Fitting a minibinder to catechol O-methyltransferase

The surface this minibinder covered on catechol O-methyltransferase was made largely of loops, with tryptophan, methionine and proline side chains bordered by charged residues. The binder met it with two helices in a chain of 67 residues. All structures and binding effects described here were computed, not measured.

Target sequence: MGDTKEQRILNHVLQHAEPGNAQSVLEAIDTYCEQKEWAMNVGDKKGKIVDAVIQEHQPSVLLELGAYCGYSAVRMARLLSPGARLITIEINPDCAAITQRMVDFAGVQDKVTLVVGASQDIIPQLKKKYDVDTLDMVFLDHWKDRYLPDTLLLEECGLLRKGTVLLADNVICPGAPDFLAHVRGSSCFECTHYQSFLEYREVVDGLEKAIYKGPGSEAGP

Starting binder: SRAAMDDEDYRLYKDAFETMVDALETQIKIEKEPSEENKERLASLRAELADLRARYKKKRDAFFANR

Predicted starting complex, target first:
């Protein structure tokens, strides 16, 4: 079987992290990706911003778009209260398999539901198939040109409520300019920008937090 | 049909992202200390990125055309 970077990241975690210890899993991933092979995990610098947003808003129902190897799923799930849940959508079945292994090894599997598929197909199923009423928080970390279409789809499906927190990674590098223009220009969102650095590199990046205010405050169509 | 994104399609996306990061870092190196080696490397990375983005866009457009 051909060895992939994602499989090598998982193997490093299995060899060097402590089973059931989510923090050790995050540290093992970060060590490997700093020293051996760069990978598009959120990383520790931006990860601390994600942690602070989770701790401030304490979501009970969290959606992640784009799991990759499970770094941010483990990072976010380790901070969730008992009974809270993370649903994570991953389009690539091989990355999804690695994410499931990562989540299981970290000991956060009871909080995480992994769904393999395209976000535009899964989002309309969340209420019926996954028993979601509304989302407390959404972490956007998939294809950057899907951030805006999927935000509009979440609203269309009635999955946003007043106070839902959208947190979007990579809004500077590679960037999500249509998403940023939309949420920053809309009275339906209250936005905060967190400047940081791309994972494991010196390239500037950032996250955008957009808190949904509900449809009633939107000026005009 | 609703074909899942296969390994080749996803790999193009990842390669494009990593190539873009490498190009940005090489550009930073040139801005700090110009060198012909890094200028040649930057040109090569930009050509690779353009190819990866075109191939990635073609596959993504085909994937979504069935929506």
């Amino acid at each position: 079987m051909g060895d992939t970077k994602e499989q090598r990241i998982l193997n490093h975690v299995l060899q060097h992290a402590e089973p059931g210890n989510a923090q050790s899993v995050l540290e093992a991933i970060d060590t490997y990706c700093e020293q051996k092979e760069w990978a598009m995990n959120v990383g520790d610098k931006k990860g601390k911003i994600v942690d602070a947003v989770i701790q401030e808003h304490q979501p009970s129902v969290l959606l992640e778009l784009g799991a990759y190897c499970g770094y941010s799923a483990v990072r976010m799930a380790r901070l969730l209260s008992p009974g809270a849940r993370l649903i994570t959508i991953e389009i690539n079945p091989d990355c999804a398999a690695i994410t499931q292994r990562m989540v299981d090894f970290a000991g956060v599997q009871d909080k995480v539901t992994l769904v393999v598929g395209a976000s535009q197909d899964i989002i309309p199923q969340l209420k019926k198939k996954y028993d979601v009423d509304t989302l407390d928080m959404v972490f956007l970390d998939h294809w950057k040109d899907r951030y805006l279409p999927d935000t509009l789809l979440l609203e269309e499906c009635g999955l946003l409520r007043k106070g839902t927190v959208l947190l979007a990674d990579n809004v500077i590098c590679p960037g999500a300019p249509d998403f940023l223009a939309h949420v920053r220009g809309s009275s339906c969102f209250e936005c905060t920008h967190y400047q940081s650095f791309l994972e494991y590199r010196e390239v500037v990046d950032g996250l955008e937090k957009a808190i949904y205010k509900g449809p009633g405050s939107e000026a005009g169509p | 049909s609703r074909a899942a994104m296969d390994d080749e399609d996803y790999r193009l996306y990842k390669d494009a992202f990593e190539t873009m990061v490498d190009a940005l870092e090489t550009q930073i190196k040139i801005e700090k200390e110009p060198s012909e080696e890094n200028k040649e490397r930057l040109a090569s990375l930009r050509a690779e990125l353009a190819d990866l983005r075109a191939r990635y866009k073609k596959k993504r457009d085909a994937f979504f055309a069935n929506r």

On the binder's first helix, Phe17 lay against a hydrophobic patch formed by the target's Trp38, Met40, Pro174 and Leu198. The second helix covered the area around the target's Trp143.

Round 1 tried Y10F/M20Q/I30L/F64Y, which was predicted to impair binding. In the starting binder, Tyr10 rested on the target's Asn92 and Cys95, Met20 on its Pro174, and Phe64 on its Gln120 and Trp143, while Ile30 made no lasting contact. The variant could not be placed reliably on the target, so its contacts offered no explanation.

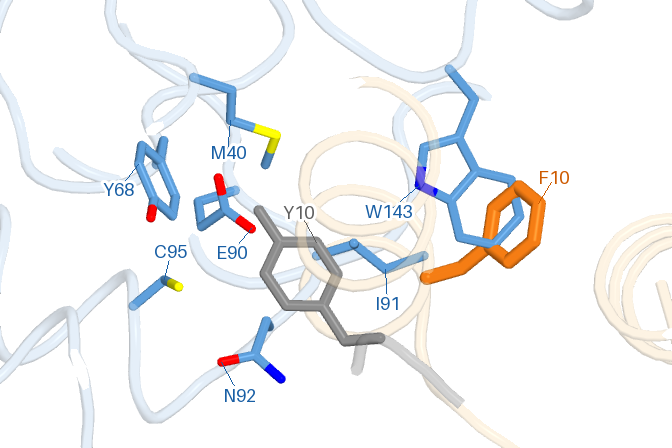
Y10F, overlaid on the earlier pose near target Met40, Tyr68, Asn92 and Cys95, with the old side chain gray, the new one orange and target residues blue. Dashes in these pictures mark polar contacts in a single prediction; the text goes by what most predictions agree on, which may be fewer bonds.

In round 2, F63V was predicted to be neutral. Phe63, on the binder's second helix, only grazed the target's Ile91 and Ala118, and valine made no consistent contact. The ring apparently contributed little in this design, and the substitution was not kept.

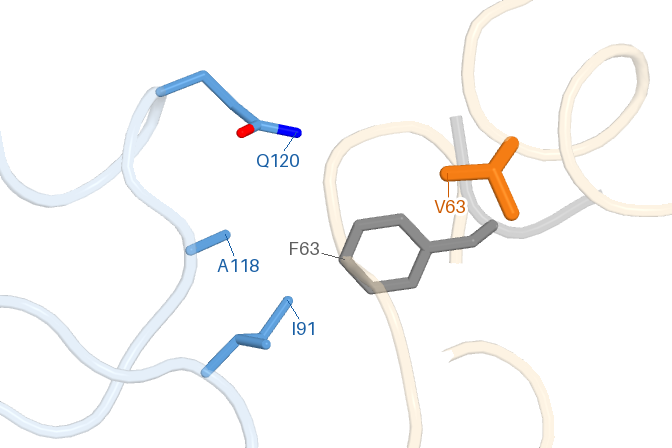
F63V beside target Ile91, Ala118 and Gln120.

The round 3 variant, M5D/Y10F/A16I/L24V, was expected to bind about as well as the starting design. The binder's Phe10 kept the tyrosine's partners and added the target's Met40 and Tyr68. Val24 met the target's Val203 as leucine had, and positions 5 and 16 stayed out of steady contact. The extra packing brought no net benefit, and the set was dropped.

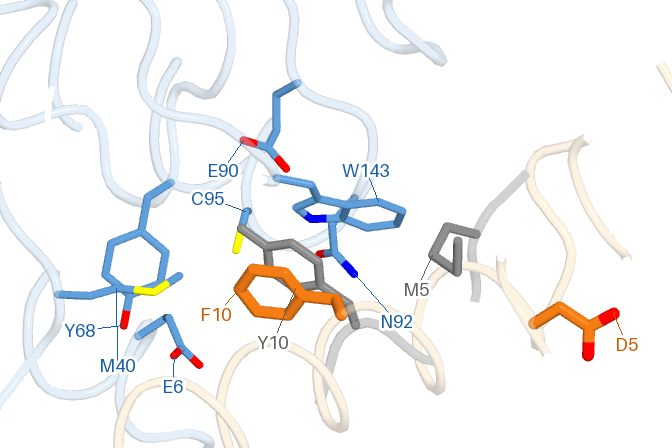
Y10F and M5D, with target Met40, Tyr68, Asn92 and Cys95.

Round 4 combined Y10F/M20Q/F64Y and was predicted to bind worse. These were the three interface substitutions of round 1, and again no dependable binding arrangement emerged. I30L was therefore not needed for the setback, whose structural cause remained unclear.

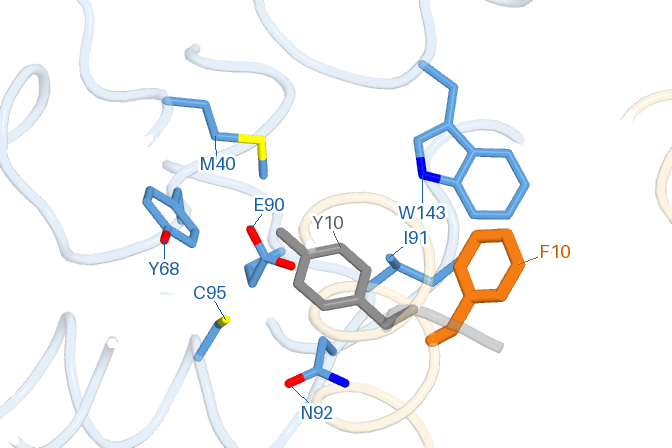
Y10F, overlaid on the earlier pose among target Tyr68, Ile91, Asn92 and Cys95.

F64Y alone, in round 5, was expected to leave binding much the same. The binder's Tyr64 stayed on the target's Gln120 but exchanged its Trp143 for its Arg146, seemingly an even trade. Since Y10F had also appeared in a neutral set, suspicion for round 4 fell on M20Q or on the combination. The starting design remained the best design so far.

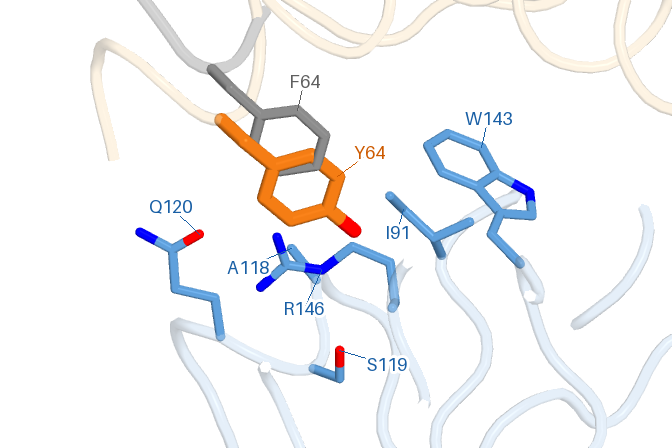
F64Y near target Gln120, Trp143 and Arg146.

Round 6 brought D7R/Y10F/M20Q/F64Y, which was predicted to improve binding. The binder's Asp7 had hydrogen-bonded to the target's Asn92 but sat close to the negative charge of its Asp94. Arg7 formed a salt bridge with that aspartate instead. Phe10 packed against the target's Met40, Tyr68 and Cys95, Gln20 touched its Cys173 and hydrogen-bonded to its Pro174 backbone, and Tyr64 hydrogen-bonded to its Arg146.

Only D7R separated this variant from round 4, so it made the difference in this background, probably by turning repulsion into attraction. All four substitutions were carried forward.

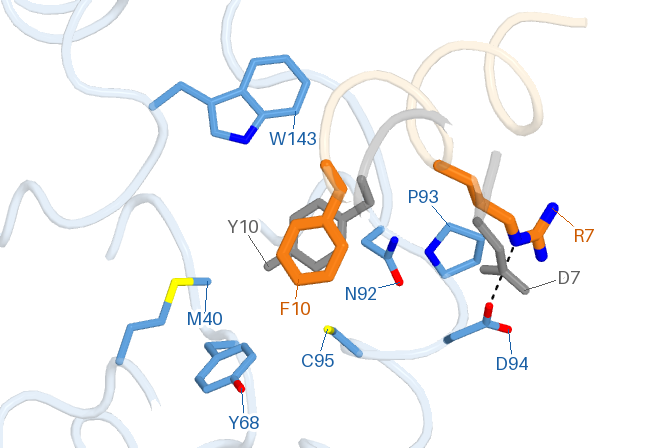
Y10F and D7R, with target Met40, Tyr68, Asn92, Asp94 and Cys95.

With D6A/R7S/F17I/R60Y, round 7 gave what was expected to be a stronger binder. The binder's Arg60 had been near the target's similarly charged Arg146, whereas Tyr60 hydrogen-bonded to it and packed along target residues Trp143, Asp145 and Arg146. Ser7 replaced the salt bridge with hydrogen bonds to the target's Asn92 and Asp94, and Ala6 brushed that same asparagine. Ile17 retained only Met40 and Pro174 of the target's hydrophobic patch. Relief of repulsion at position 60 may have outweighed the lost packing, though no substitution was isolated. This became the best design so far.

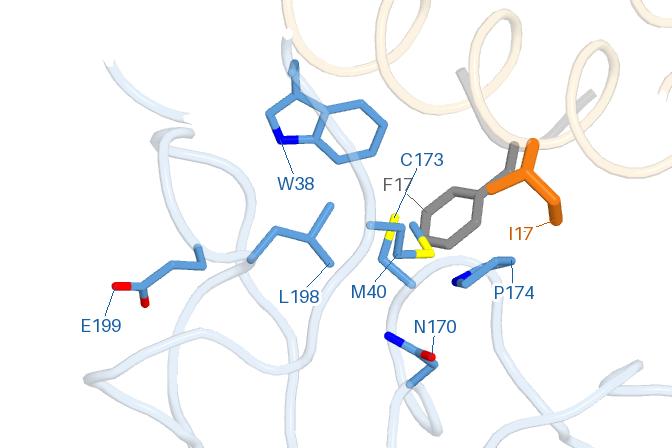
F17I amid target Trp38, Met40, Pro174 and Leu198.

Round 8, K14E/I17S/V21I/Y60K, was predicted to be strongly deleterious. The binder's Glu14 paired with the target's Lys5 but brought a negative charge near its Glu6. Ser17 hardly reached the hydrophobic patch, and Lys60 formed a salt bridge to the target's Asp145 while giving up its Arg146. Ile21 added contacts with the target's Trp38 and Val203, but these were presumably no match for the repulsion and lost packing.

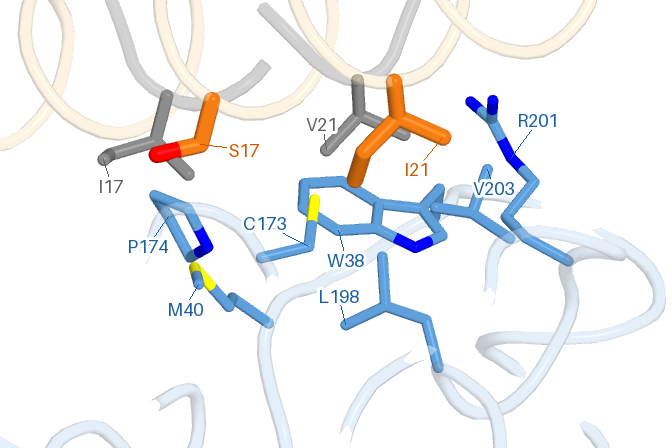
V21I and I17S, with target Trp38, Met40, Pro174, Leu198 and Val203.

S7R/I17S/A54R, in round 9, was expected to hurt binding. The binder's Arg7 regained the salt bridge to the target's Asp94, and position 54 remained out of contact. Ser17 lost the target's Met40 and only skimmed its Pro174. A small polar side chain covers such a greasy surface poorly, making I17S the likeliest cause.

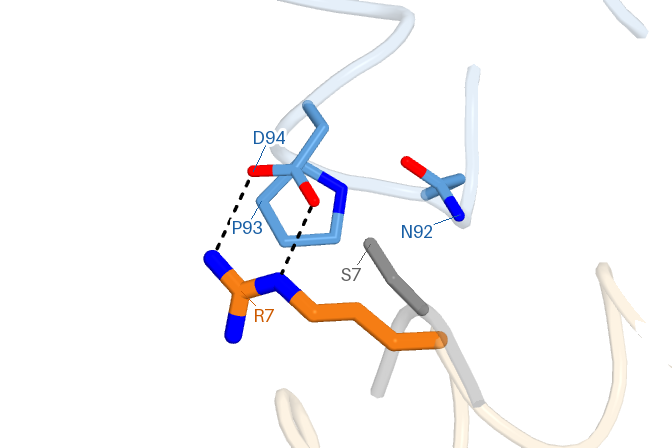
S7R beside target Asn92, Pro93 and Asp94.

Round 10 introduced Y13F/Q20F/I28S/F63I, and the variant was predicted to bind far worse. The binder's Tyr13 and Gln20 had hydrogen-bonded to the target backbone at Lys144 and Pro174, which phenylalanine side chains cannot do. Phe63 had by now settled on the target's Ile91 and Ala118, while Ile28 made only glancing contact. Losing the hydrogen bonds may have mattered, but the modelled complex was too uncertain to tell.

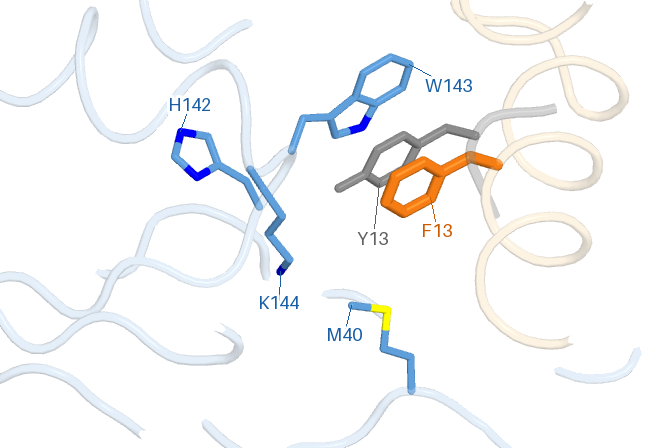
Y13F near target Met40, His142, Trp143 and Lys144.

In round 11, A4E/M5E/F10H/I17F was predicted to impair binding severely. The binder's Ala4 had rested on the target's Pro93, and Met5 had packed on its Ile91 and Trp143 while making backbone hydrogen bonds. Neither glutamate held a contact. His10 put a more polar ring against the target's Met40 and Tyr68 and hydrogen-bonded to its Asn92, leaving its Ile91 and Cys95. Phe17 spread across the hydrophobic patch again, so the damage more plausibly came from the other three substitutions.

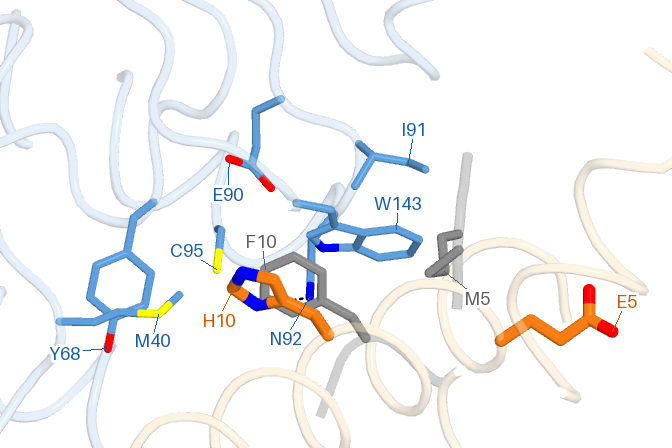
F10H and M5E, with target Met40, Tyr68, Ile91, Asn92 and Trp143.

The single substitution of round 12, A4V, was predicted to be beneficial. Like alanine, the binder's Val4 lay on the target's Pro93, and its larger nonpolar side chain may have covered the ring better. The contacts did not clearly explain the gain, as the only change was a lost hydrogen bond from binder Tyr60 to target Arg146. Val4 joined the best design so far.

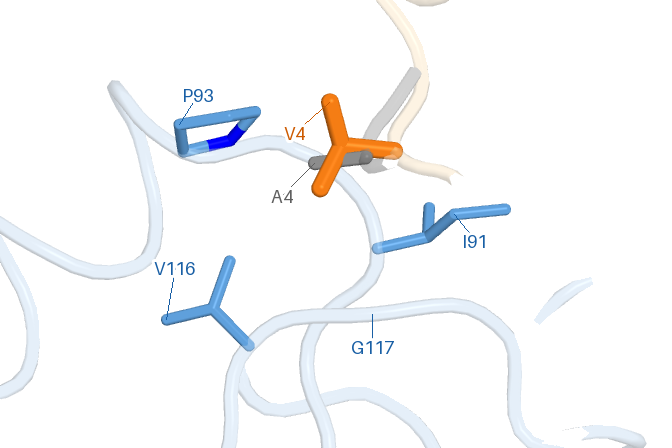
A4V next to target Ile91 and Pro93.

Round 13 made A6S/S7G/Q20V/Y64V, expected to be a much weaker binder. Gly7 lost the hydrogen bonds to the target's Asn92 and Asp94, and glycine also tends to loosen helices. Val64 scarcely reached the target's Gln120, where tyrosine had spanned its Gln120, Trp143 and Arg146. The binder's Ser6 and Val20 kept their predecessors' contacts, which pointed toward positions 7 and 64.

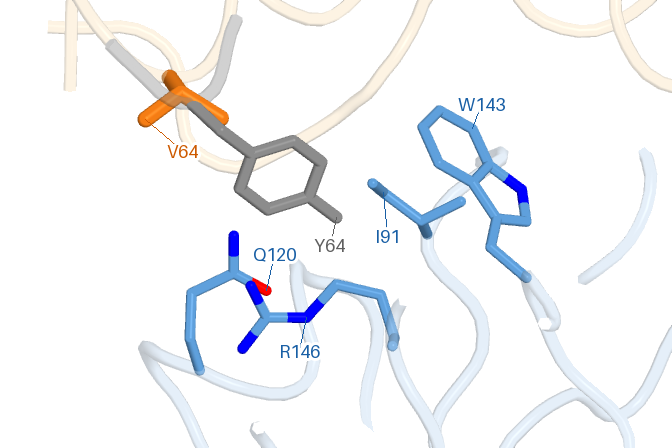
Y64V near target Gln120, Trp143 and Arg146.

L24F/I28H/Y60Q followed in round 14 and was predicted to be deleterious. The binder's Phe24 found nothing beyond the target's Val203, and His28 lost a faint contact with its Glu202. Gln60 kept the target's Trp143 and hydrogen-bonded to its Asp145, but no longer lay along its Arg146. As in round 8, the broad tyrosine ring may have been missed.

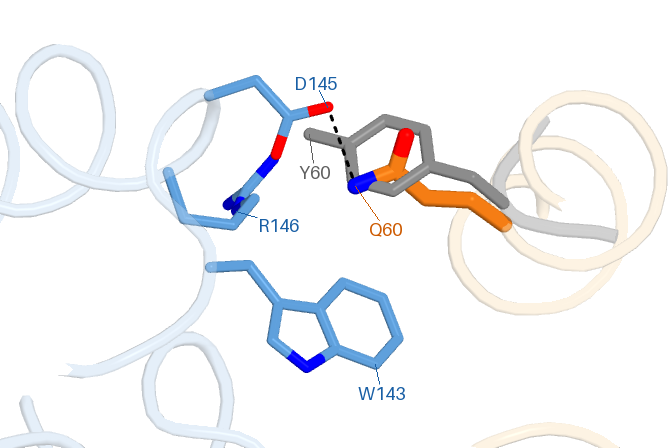
Y60Q beside target Trp143, Asp145 and Arg146.

Round 15 tested V4E/A6T/I28Y, with little change predicted in binding. The binder's Glu4 and Thr6 were out of contact, and backbone hydrogen bonds from its Ala3 and Met5 disappeared. Meanwhile, Tyr28 reached the target's Val203, and binder Arg2 paired with target Asp121. Gains and losses may have cancelled, and the set was not adopted.

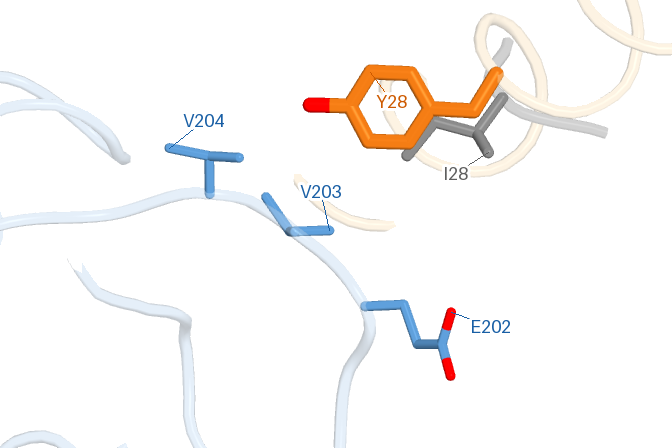
I28Y near target Glu202, Val203 and Val204.

In round 16, S7R/D9T/I17F was expected to help binding. The binder's Arg7 lay over the target's Pro93 and formed a salt bridge with its Asp94. Thr9 packed on the target's Trp143, where aspartate had made no steady contact. Phe17 added the target's Trp38, Asn170, Cys173 and Leu198 to isoleucine's partners. Although binder residues 3 to 5 lost contacts, any of these gains could have compensated, and all three substitutions were kept.

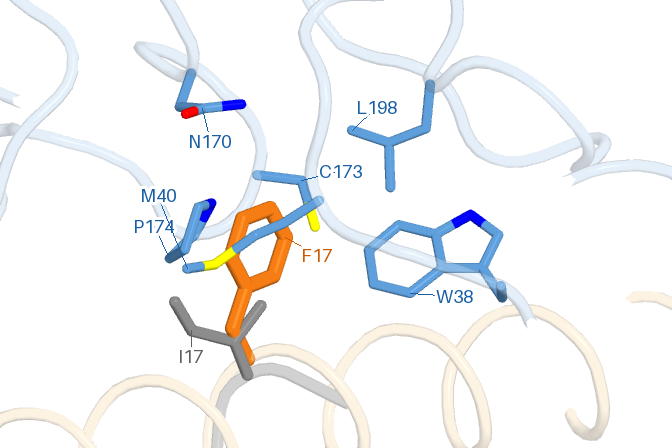
I17F amid target Trp38, Met40, Asn170, Cys173, Pro174 and Leu198.

The round 16 design was the best overall and was predicted to bind far better than the start, from which it differed by A4V/D6A/D7R/D9T/Y10F/M20Q/R60Y/F64Y.

Final binder: SRAVMARETFRLYKDAFETQVDALETQIKIEKEPSEENKERLASLRAELADLRARYKKKYDAFYANR

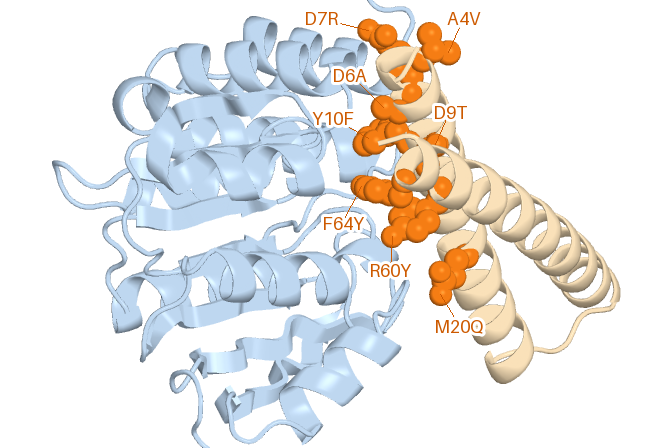
The whole final complex, with the target pale blue, the binder pale orange and side chains that differ from the start as orange spheres.

Against this target, the predictions favored arginine or serine at binder position 7, able to pair with or hydrogen-bond to the target's Asp94. They favored a large hydrophobic residue at 17 over the target's Met40 and Pro174, and valine over alanine at 4. Aromatic rings carried much of the remaining interface: Phe10 by the target's Tyr68 and Cys95, and Tyr13, Tyr60 and Tyr64 around its Trp143. At the edge, binder Lys14 and Glu18 complemented target Glu6 and Lys5, while binder Asp22 and Glu25 paired with target Arg201.

The warnings came mostly from grouped substitutions and were less certain. The predictions leaned against like charges near the target's Asp94, Glu6 or Arg146, serine at binder position 17, glycine at 7, removal of the Tyr13 hydroxyl, and loss of the rings at 60 and 64.